# A Three-Dimensional Puzzle in Charge and Shape: Designing a Minibinder to AsnC

The target is the regulatory protein AsnC, from Bacteria.

Target sequence: MQTDETDRALIALLQENARLPVATLARRLGLARTTVQARLERLENAGIITGYSVRLSQSARPALRATALVSIEPRSGPAVLARLKSLPQVRRVHTTSGRFDLIVTLEAETTEALDETLDRIGEAKGVRGSESLIHLSTKLDRGA

Starting binder sequence: SAEELVAFLREHGLRAIAAVVERYFRYEEALRRGRGSRRERRRLRRKARRRERRFEAALRDPDFRRVYREFLRQ

Structure prediction before any mutation:
Amino acid sequence: MQTDETDRALIALLQENARLPVATLARRLGLARTTVQARLERLENAGIITGYSVRLSQSARPALRATALVSIEPRSGPAVLARLKSLPQVRRVHTTSGRFDLIVTLEAETTEALDETLDRIGEAKGVRGSESLIHLSTKLDRGA
Amino acid sequence: SAEELVAFLREHGLRAIAAVVERYFRYEEALRRGRGSRRERRRLRRKARRRERRFEAALRDPDFRRVYREFLRQ
Repeated sequence: MQTDETDRALIALLQENARLPVATLARRLGLARTTVQARLERLENAGIITGYSVRLSQSARPALRATALVSIEPRSGPAVLARLKSLPQVRRVHTTSGRFDLIVTLEAETTEALDETLDRIGEAKGVRGSESLIHLSTKLDRGA
Repeated sequence: SAEELVAFLREHGLRAIAAVVERYFRYEEALRRGRGSRRERRRLRRKARRRERRFEAALRDPDFRRVYREFLRQ
């Protein structure tokens, strides 16, 4: 299922504000309300729009986030990945190009949990080295 | 005091910066006390140095600098 230019414009408006009324979407896109509804249903049914989410204030979600940049020993990838998957604070792991092998995203409710998790990653068997980047403040967050 | 600064930072919504500052002071205190074997102290020094680097980055953060100036005016 492909998207056309109108579908992309509709998606862009919703990415900016998913609570825009259908009437507002229709007006901004120059479409009938029924056309907007039909396009939304098609995008949702086709799995192009997979869901919606909310952005929360710092007070309503875990306050502490970090990124670990990890280099691994040859042939240690599966073991390191298994270890990372066992750590509840680890939220995302990507393999990367460049001087690091993995980018690891972490979230924790406490400084102790964040610190301990970062130390465990850096000290894990098969990890050649790591660099930990604590997220100090979020200056822009567009969501997913 | 360190505790007062950390509380002030939290009150102003800078939770991650407060955490970095808090962990820095906690590790500096642990280094000052000097307990443990030579191996344990060496590991502690490594950990403390990592926290120090994070703290130094926090000191340059514009939000930290703004709030810290307000803290000093109390």

Every structure and every binding effect described here is computed, not measured; the effects are plausible, but they remain predictions.

## Helix 2 beside the Leu136 loop

According to the prediction, the variant carrying Ala16→Lys and Arg23→Asn in trial 1 binds the target far worse than the baseline, which here is the starting design. Both residues lie on the binder's helix 2. In the baseline, Ala16 rests against the target's Leu136, while Arg23 lies along the target's Thr111 and Asp115 and forms a salt bridge with Asp115. The model finds no settled arrangement for the variant, so its new contacts cannot be read. The loss of positive charge opposite Asp115 may contribute, as may the long, charged lysine beside a leucine, but the trial cannot separate the two. The baseline is unchanged.

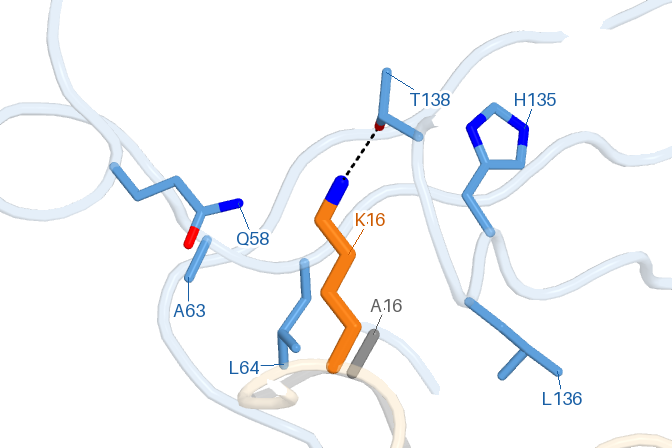
Ala16→Lys on the binder, with the old side chain in gray, the new one in orange, and target residues including Leu136, Leu64 and Ala63 in blue. In every panel, a dashed line is a polar contact in that particular model; a bond that most other predictions lack is treated as absent in the text.

## Helix 3 and the start of helix 4

Summary for Glu56→Leu with Leu59→Arg, trial 2: a neutral change, by prediction. Both positions are on the binder's helix 3, and neither has a lasting contact with the target before or after the exchange. An acidic residue becomes greasy and a greasy one becomes basic, yet the interface has little reason to register it, presumably because both side chains sit away from the target. The baseline stays in place.

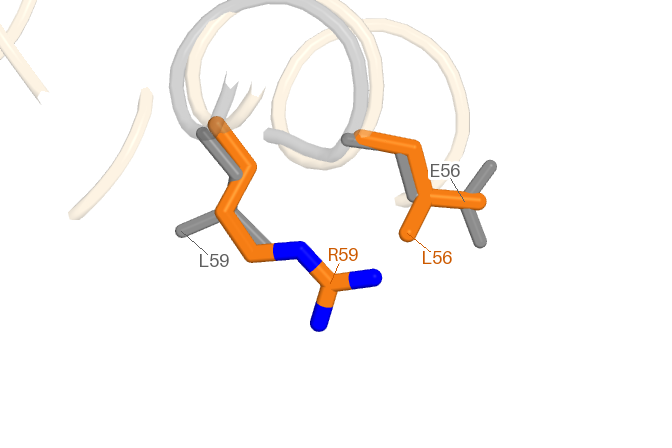
Glu56→Leu and Leu59→Arg on the binder, with no target residue close enough to be drawn.

Assessed with Pro62→Ser in trial 3, the binder is predicted to underperform the baseline. Pro62 belongs to the binder's helix 4 and has no steady contact with the target, so there is no interaction at the interface whose loss could account for the result. The variant's own pose is also unsettled. The contacts leave this setback unexplained, and the baseline keeps its proline.

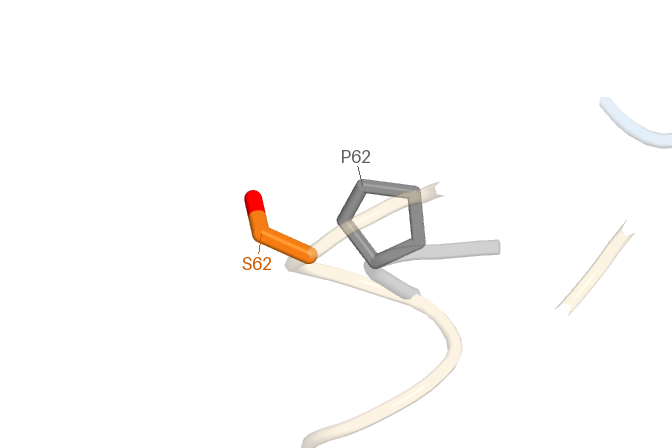
Pro62→Ser on the binder, with the variant laid onto the earlier design's pose and no target residue close enough to be drawn.

## Helix 3 over the target's acidic helix

The thing to know about Lys47→Leu, the substitution in trial 4, is that it is predicted to weaken the interaction with the target. Lys47, on the binder's helix 3, forms a salt bridge with the target's Asp119. Leucine has no charge with which to replace it, and that is the likely reason for the decline, although the variant's pose is too uncertain to show what leucine does instead. The baseline retains Lys47.

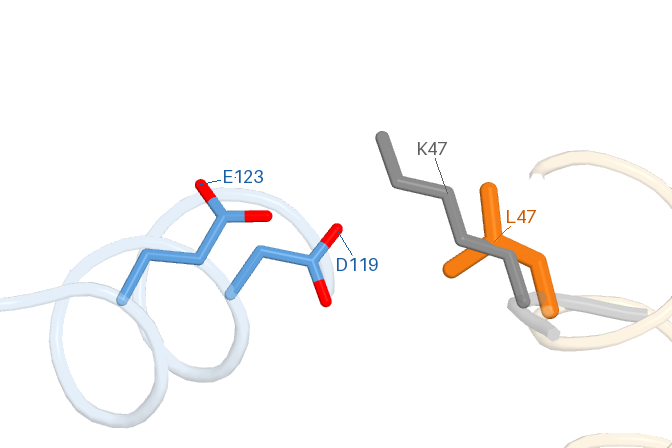
Lys47→Leu on the binder, near the target's Asp119 and Glu123.

The Arg51→Tyr substitution of trial 5 is predicted to enhance affinity for the target. On the binder's helix 3, Arg51 makes salt bridges with the target's Asp115 and Asp119. Tyr51 gives these up, but lies against the target's Thr111 and Asp115 and hydrogen-bonds to Asp115. Tyrosine offers both an aromatic surface and a polar group, which may suit this mixed patch better than charge alone. Nearby, the binder's Arg15 gains a hydrogen bond to the backbone of the target's Arg61, and the binder's Arg23 gains one to Thr111, while Ala19 and Val20 lose some of their contact with the target. Tyr51 is carried forward into a new baseline.

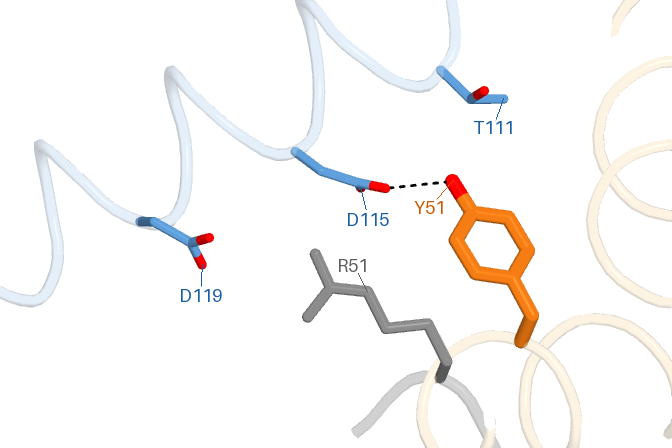
Arg51→Tyr on the binder, with the target's Thr111, Asp115 and Asp119.

## Helix 2 from Leu136 to Thr111

The effect of Ala16→Leu on binding in trial 6, judged against the baseline, is predicted to be a large reduction. Ala16, on the binder's helix 2, still rests against the target's Leu136. Leucine is also greasy, so a mismatch in polarity is not the issue; its greater bulk may be, if there is little room here. The model settles on no clear pose for the variant, so this remains an inference. The baseline keeps Ala16.

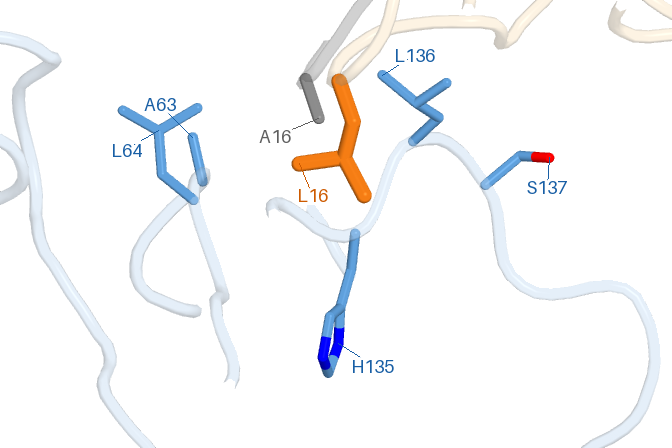
Ala16→Leu on the binder, with target residues including Leu136, His135 and Leu64.

According to the prediction, the variant carrying Arg23→Ala and Tyr51→Thr in trial 7 binds the target no differently from the baseline. Before the change, the binder's Arg23 hydrogen-bonds to the target's Thr111 and forms a salt bridge with Glu112, while the binder's Tyr51 contacts Thr111 and Asp115. Afterwards, Ala23 keeps only a contact with Thr111, and Thr51 has no steady partner. The binder's Arg50 gains contact with the target's Leu118, but whether that offsets the losses is unclear. The contacts alone would suggest a poorer binder, and they do not explain the tie. The baseline keeps Arg23 and Tyr51.

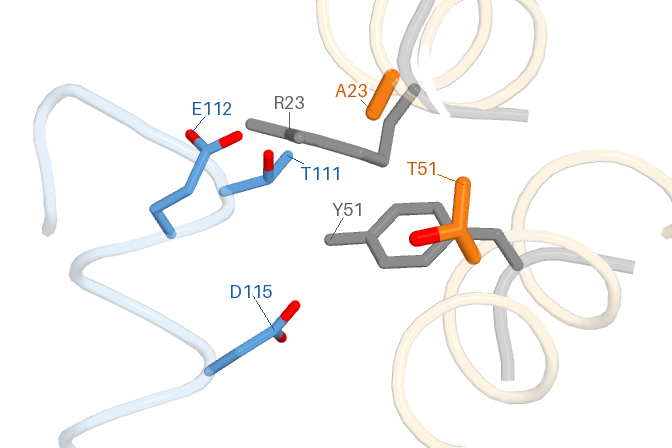
Arg23→Ala and Tyr51→Thr on the binder, with the target's Thr111, Glu112 and Asp115.

## Helix 3 between the acidic helix and the strands

Summary for Arg50→His with Asp61→Val, trial 8: a large setback, by prediction. Arg50, on the binder's helix 3, forms salt bridges with the target's Asp115 and Asp119. Asp61, in a binder loop, hydrogen-bonds to the target's Ser137 and pairs with Lys139. Valine carries no charge and histidine is a weaker base than arginine, so lost charge pairing is a reasonable suspect. The variant's pose is unsettled, however, and the two changes cannot be told apart. The baseline is unchanged.

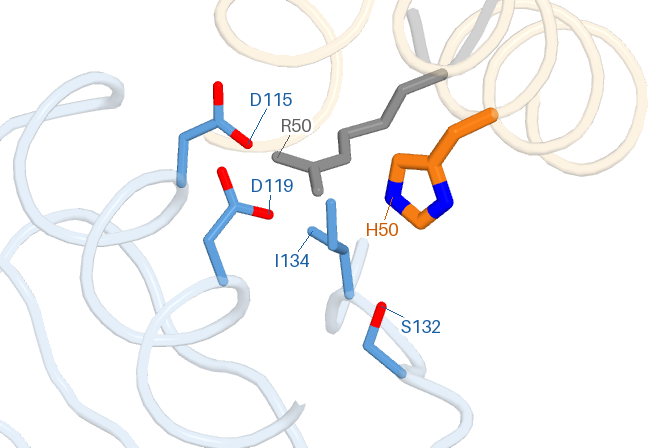
Arg50→His on the binder, with the target's Asp115, Asp119, Ser132 and Ile134.

Assessed with Ala19→Val and Arg54→Gln in trial 9, the binder is predicted to perform like the baseline. On helix 2, Val19 makes firmer contact with the target's Leu64 and Thr111 than Ala19 does. On helix 3, Arg54 gives up its salt bridge with the target's Asp115; Gln54 instead hydrogen-bonds to the backbone of Ser132 and Ile134 and touches Leu133. The binder's Arg15 also exchanges its backbone partners on the target, and Arg23 loses its hydrogen bond to Thr111. Gains and losses may roughly cancel. Neither substitution is kept.

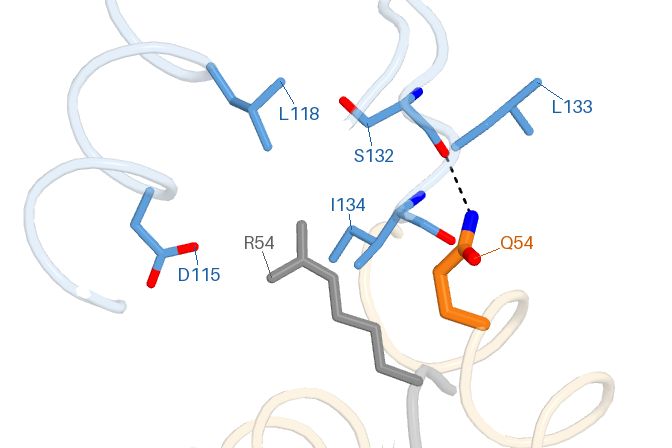
Arg54→Gln on the binder, with target residues including Asp115, Ser132, Leu133 and Ile134.

The thing to know about Ala57→Gly, trial 10, is that it is predicted to leave the interaction with the target alone. Ala57, on the binder's helix 3, only grazes the target's Leu136, and Gly57 does the same. The substitution removes a very small side chain from the edge of the contact, which probably explains why so little changes. The baseline keeps the alanine.

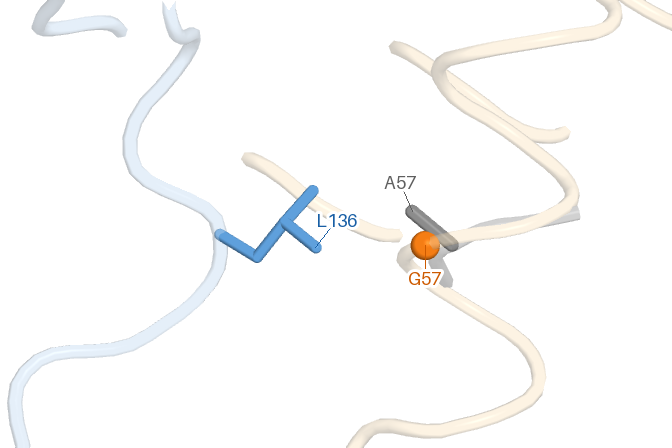
Ala57→Gly on the binder, beside the target's Leu136.

The paired Arg23→Gln and Arg54→Trp substitution of trial 11 is predicted to enhance affinity for the target. On the binder's helix 2, Gln23 keeps the hydrogen bond to the target's Thr111 but loses the salt bridge with Glu112. On helix 3, Trp54 gives up Arg54's salt bridge with Asp115 and spreads over the target's Leu114, Leu118, Ser132 and Ile134. A large aromatic side chain suits such a largely greasy surface, which may help, though the trial does not show which substitution matters. The binder's Tyr27 also gains a hydrogen bond to Asp115, while Ala16 loses its contact with Leu136. Gln23 and Trp54 both enter the new baseline, alongside Tyr51.

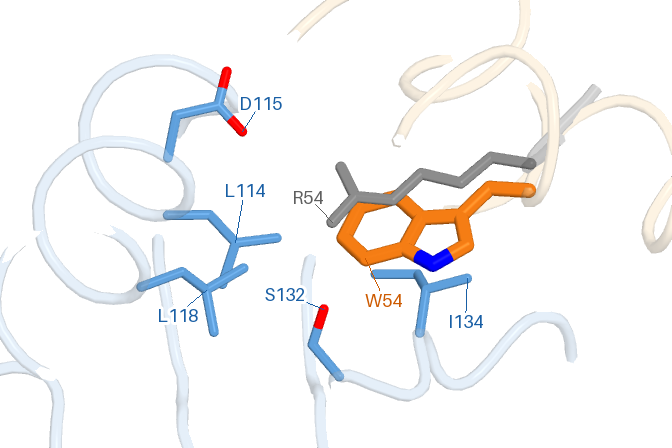
Arg54→Trp on the binder, with target residues including Leu114, Leu118, Ser132 and Ile134.

## Helix 3 along Asp115, Glu116 and Asp119

The effect of Lys47→Arg on binding in trial 12, judged against the baseline, is predicted to be an improvement. By this stage the binder's Lys47 has only a marginal contact with the target's Asp119. Arg47 forms salt bridges with both Glu116 and Asp119 and lies against Asp115. Arginine keeps the positive charge on a larger head group, which may let it engage more of this acidic surface. The binder's Tyr27 and Arg43 also gain contacts with the acidic helix, while its Asp61 loses the salt bridge with the target's Lys139. Arg47 joins the baseline.

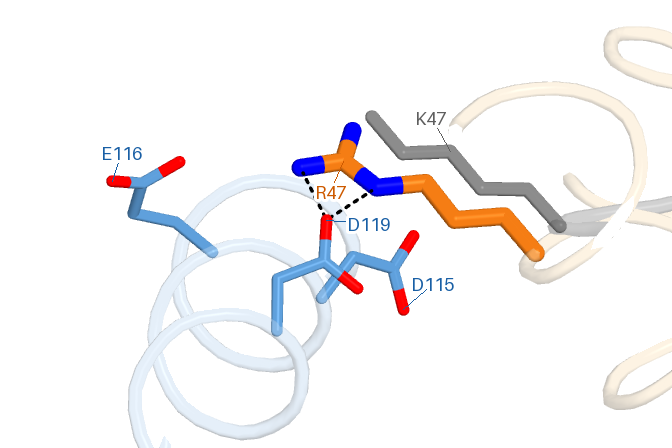
Lys47→Arg on the binder, with the target's Asp115, Glu116 and Asp119.

According to the prediction, the variant carrying Arg50→Lys and Ala58→Gly in trial 13 binds the target worse than the baseline. Both residues are on the binder's helix 3. Arg50 pairs with the target's Asp115 and Asp119 and touches Leu118; Lys50 keeps only the salt bridge with Asp115. Position 58 just brushes the target's Leu136 with either residue. The reduced reach of Lys50 across the acidic surface is the likelier cause, but the glycine was not tested separately. The baseline keeps Arg50 and Ala58.

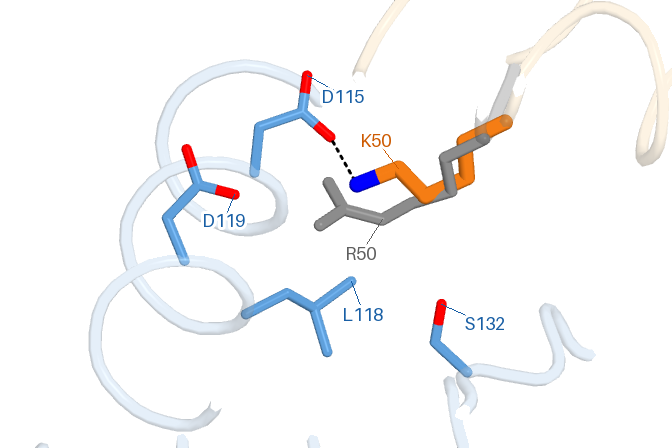
Arg50→Lys on the binder, with the target's Asp115, Leu118, Asp119 and Ser132.

Summary for Tyr51→Asp with Asp63→Glu, trial 14: a setback, by prediction. On the binder's helix 3, Tyr51 contacts the target's Thr111 and hydrogen-bonds to Asp115; Asp51 instead places a negative charge close to that same Asp115. Repulsion between like charges is a plausible reason for the decline. On helix 4, Glu63 preserves Asp63's salt bridge with the target's Lys139, so the contacts give less cause to suspect it, though they do not clear it. The baseline is unchanged.

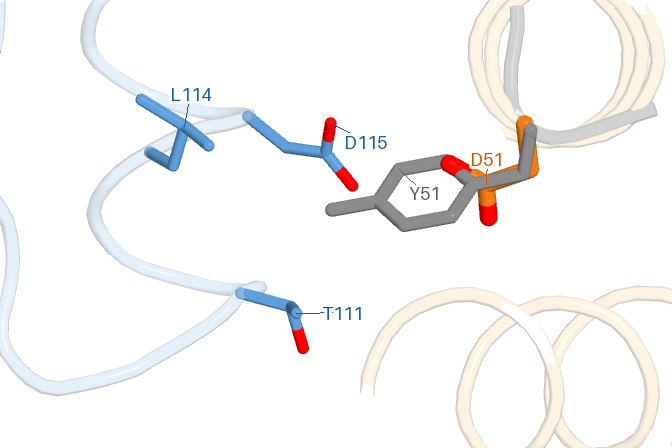
Tyr51→Asp on the binder, with the target's Thr111, Leu114 and Asp115.

## Helix 2 near Thr111 and Glu112

Assessed with Gln23→Gly and Ala57→Gly in trial 15, the binder is predicted to perform like the baseline. Gln23, on helix 2, hydrogen-bonds to the target's Thr111, whereas Gly23 has no steady contact. Position 57, on helix 3, still only skims Leu136. The binder's Arg26 picks up a hydrogen bond to Thr111, which may partly make up for the missing glutamine. The baseline keeps Gln23 and Ala57.

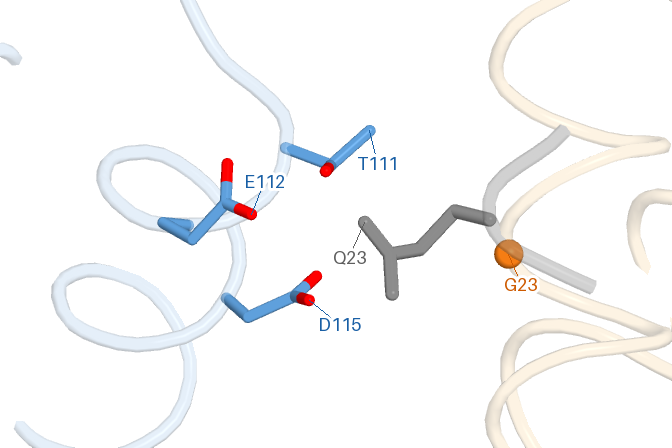
Gln23→Gly on the binder, with the target's Thr111, Glu112 and Asp115.

The thing to know about Arg26→Met, trial 16, is that it is predicted to leave the interaction with the target alone. Arg26, on the binder's helix 2, forms a salt bridge with the target's Glu112, and Met26 has no steady contact at all. The lost pairing apparently contributes little to the predicted binding. The baseline keeps Arg26.

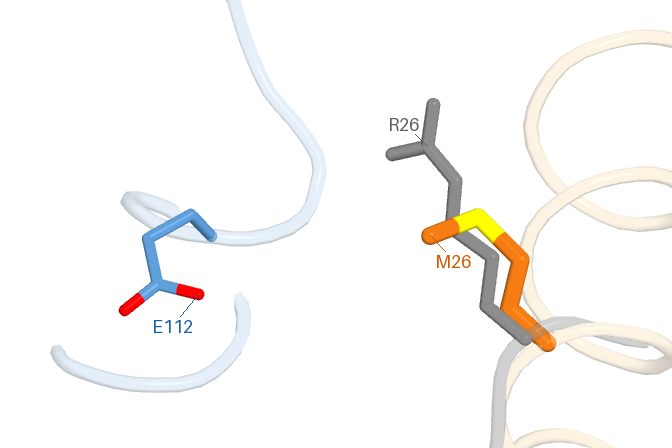
Arg26→Met on the binder, with the target's Glu112.

The overall best is therefore the baseline established in trial 12, which differs from the starting design by Arg23→Gln, Lys47→Arg, Arg51→Tyr and Arg54→Trp. It is predicted to bind far better than the start, and its modelled interface is clearly defined.

Final binder sequence: SAEELVAFLREHGLRAIAAVVEQYFRYEEALRRGRGSRRERRRLRRRARRYERWFEAALRDPDFRRVYREFLRQ

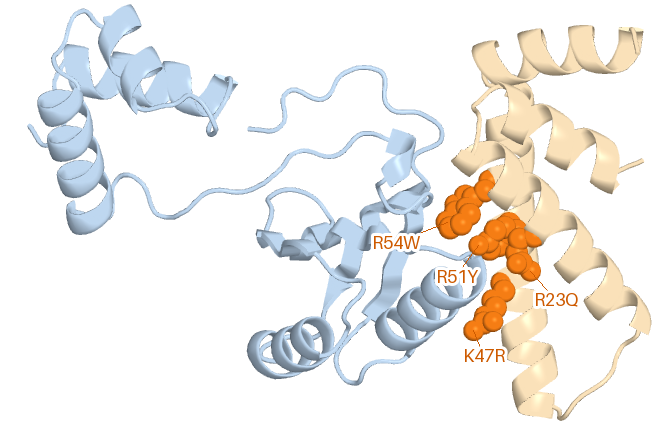
The whole final complex, with the target in pale blue, the binder in pale orange, and the side chains that differ from the start shown as orange spheres.

## What this target wants from a binder

The predictions favor a positively charged helix 3 on the binder, set against the target's acidic helix. Position 47 gives the clearest evidence: leucine does worse than lysine, and arginine does better. Arginine also looks preferable at position 50, where histidine and lysine both fall short, though each was tested with a second substitution. Arg43 and Arg46 pair with Asp119 and Glu123 in the final model but were never varied.

Charge is not the best answer everywhere. At position 51, tyrosine is favored over arginine beside Thr111 and Asp115. Threonine ties with it when Arg23→Ala is also present, so tyrosine may not be essential; aspartate, tested alongside Asp63→Glu, is best avoided. At position 54, a broad aromatic side chain suits Leu114, Leu118 and Ile134, although tryptophan's benefit was never separated from that of Gln23.

On helix 2, position 16 should stay small: leucine alone is strongly disfavored, and lysine fares as badly in a paired trial. Ile17 and Val20 supply greasy contacts with Leu136 and Ile134, but neither was varied. Positions 23 and 26 look more forgiving, since losing their polar contacts in the later designs costs little. An acidic residue at position 63 can pair with Lys139, and Pro62 is worth keeping even though the contacts do not say why.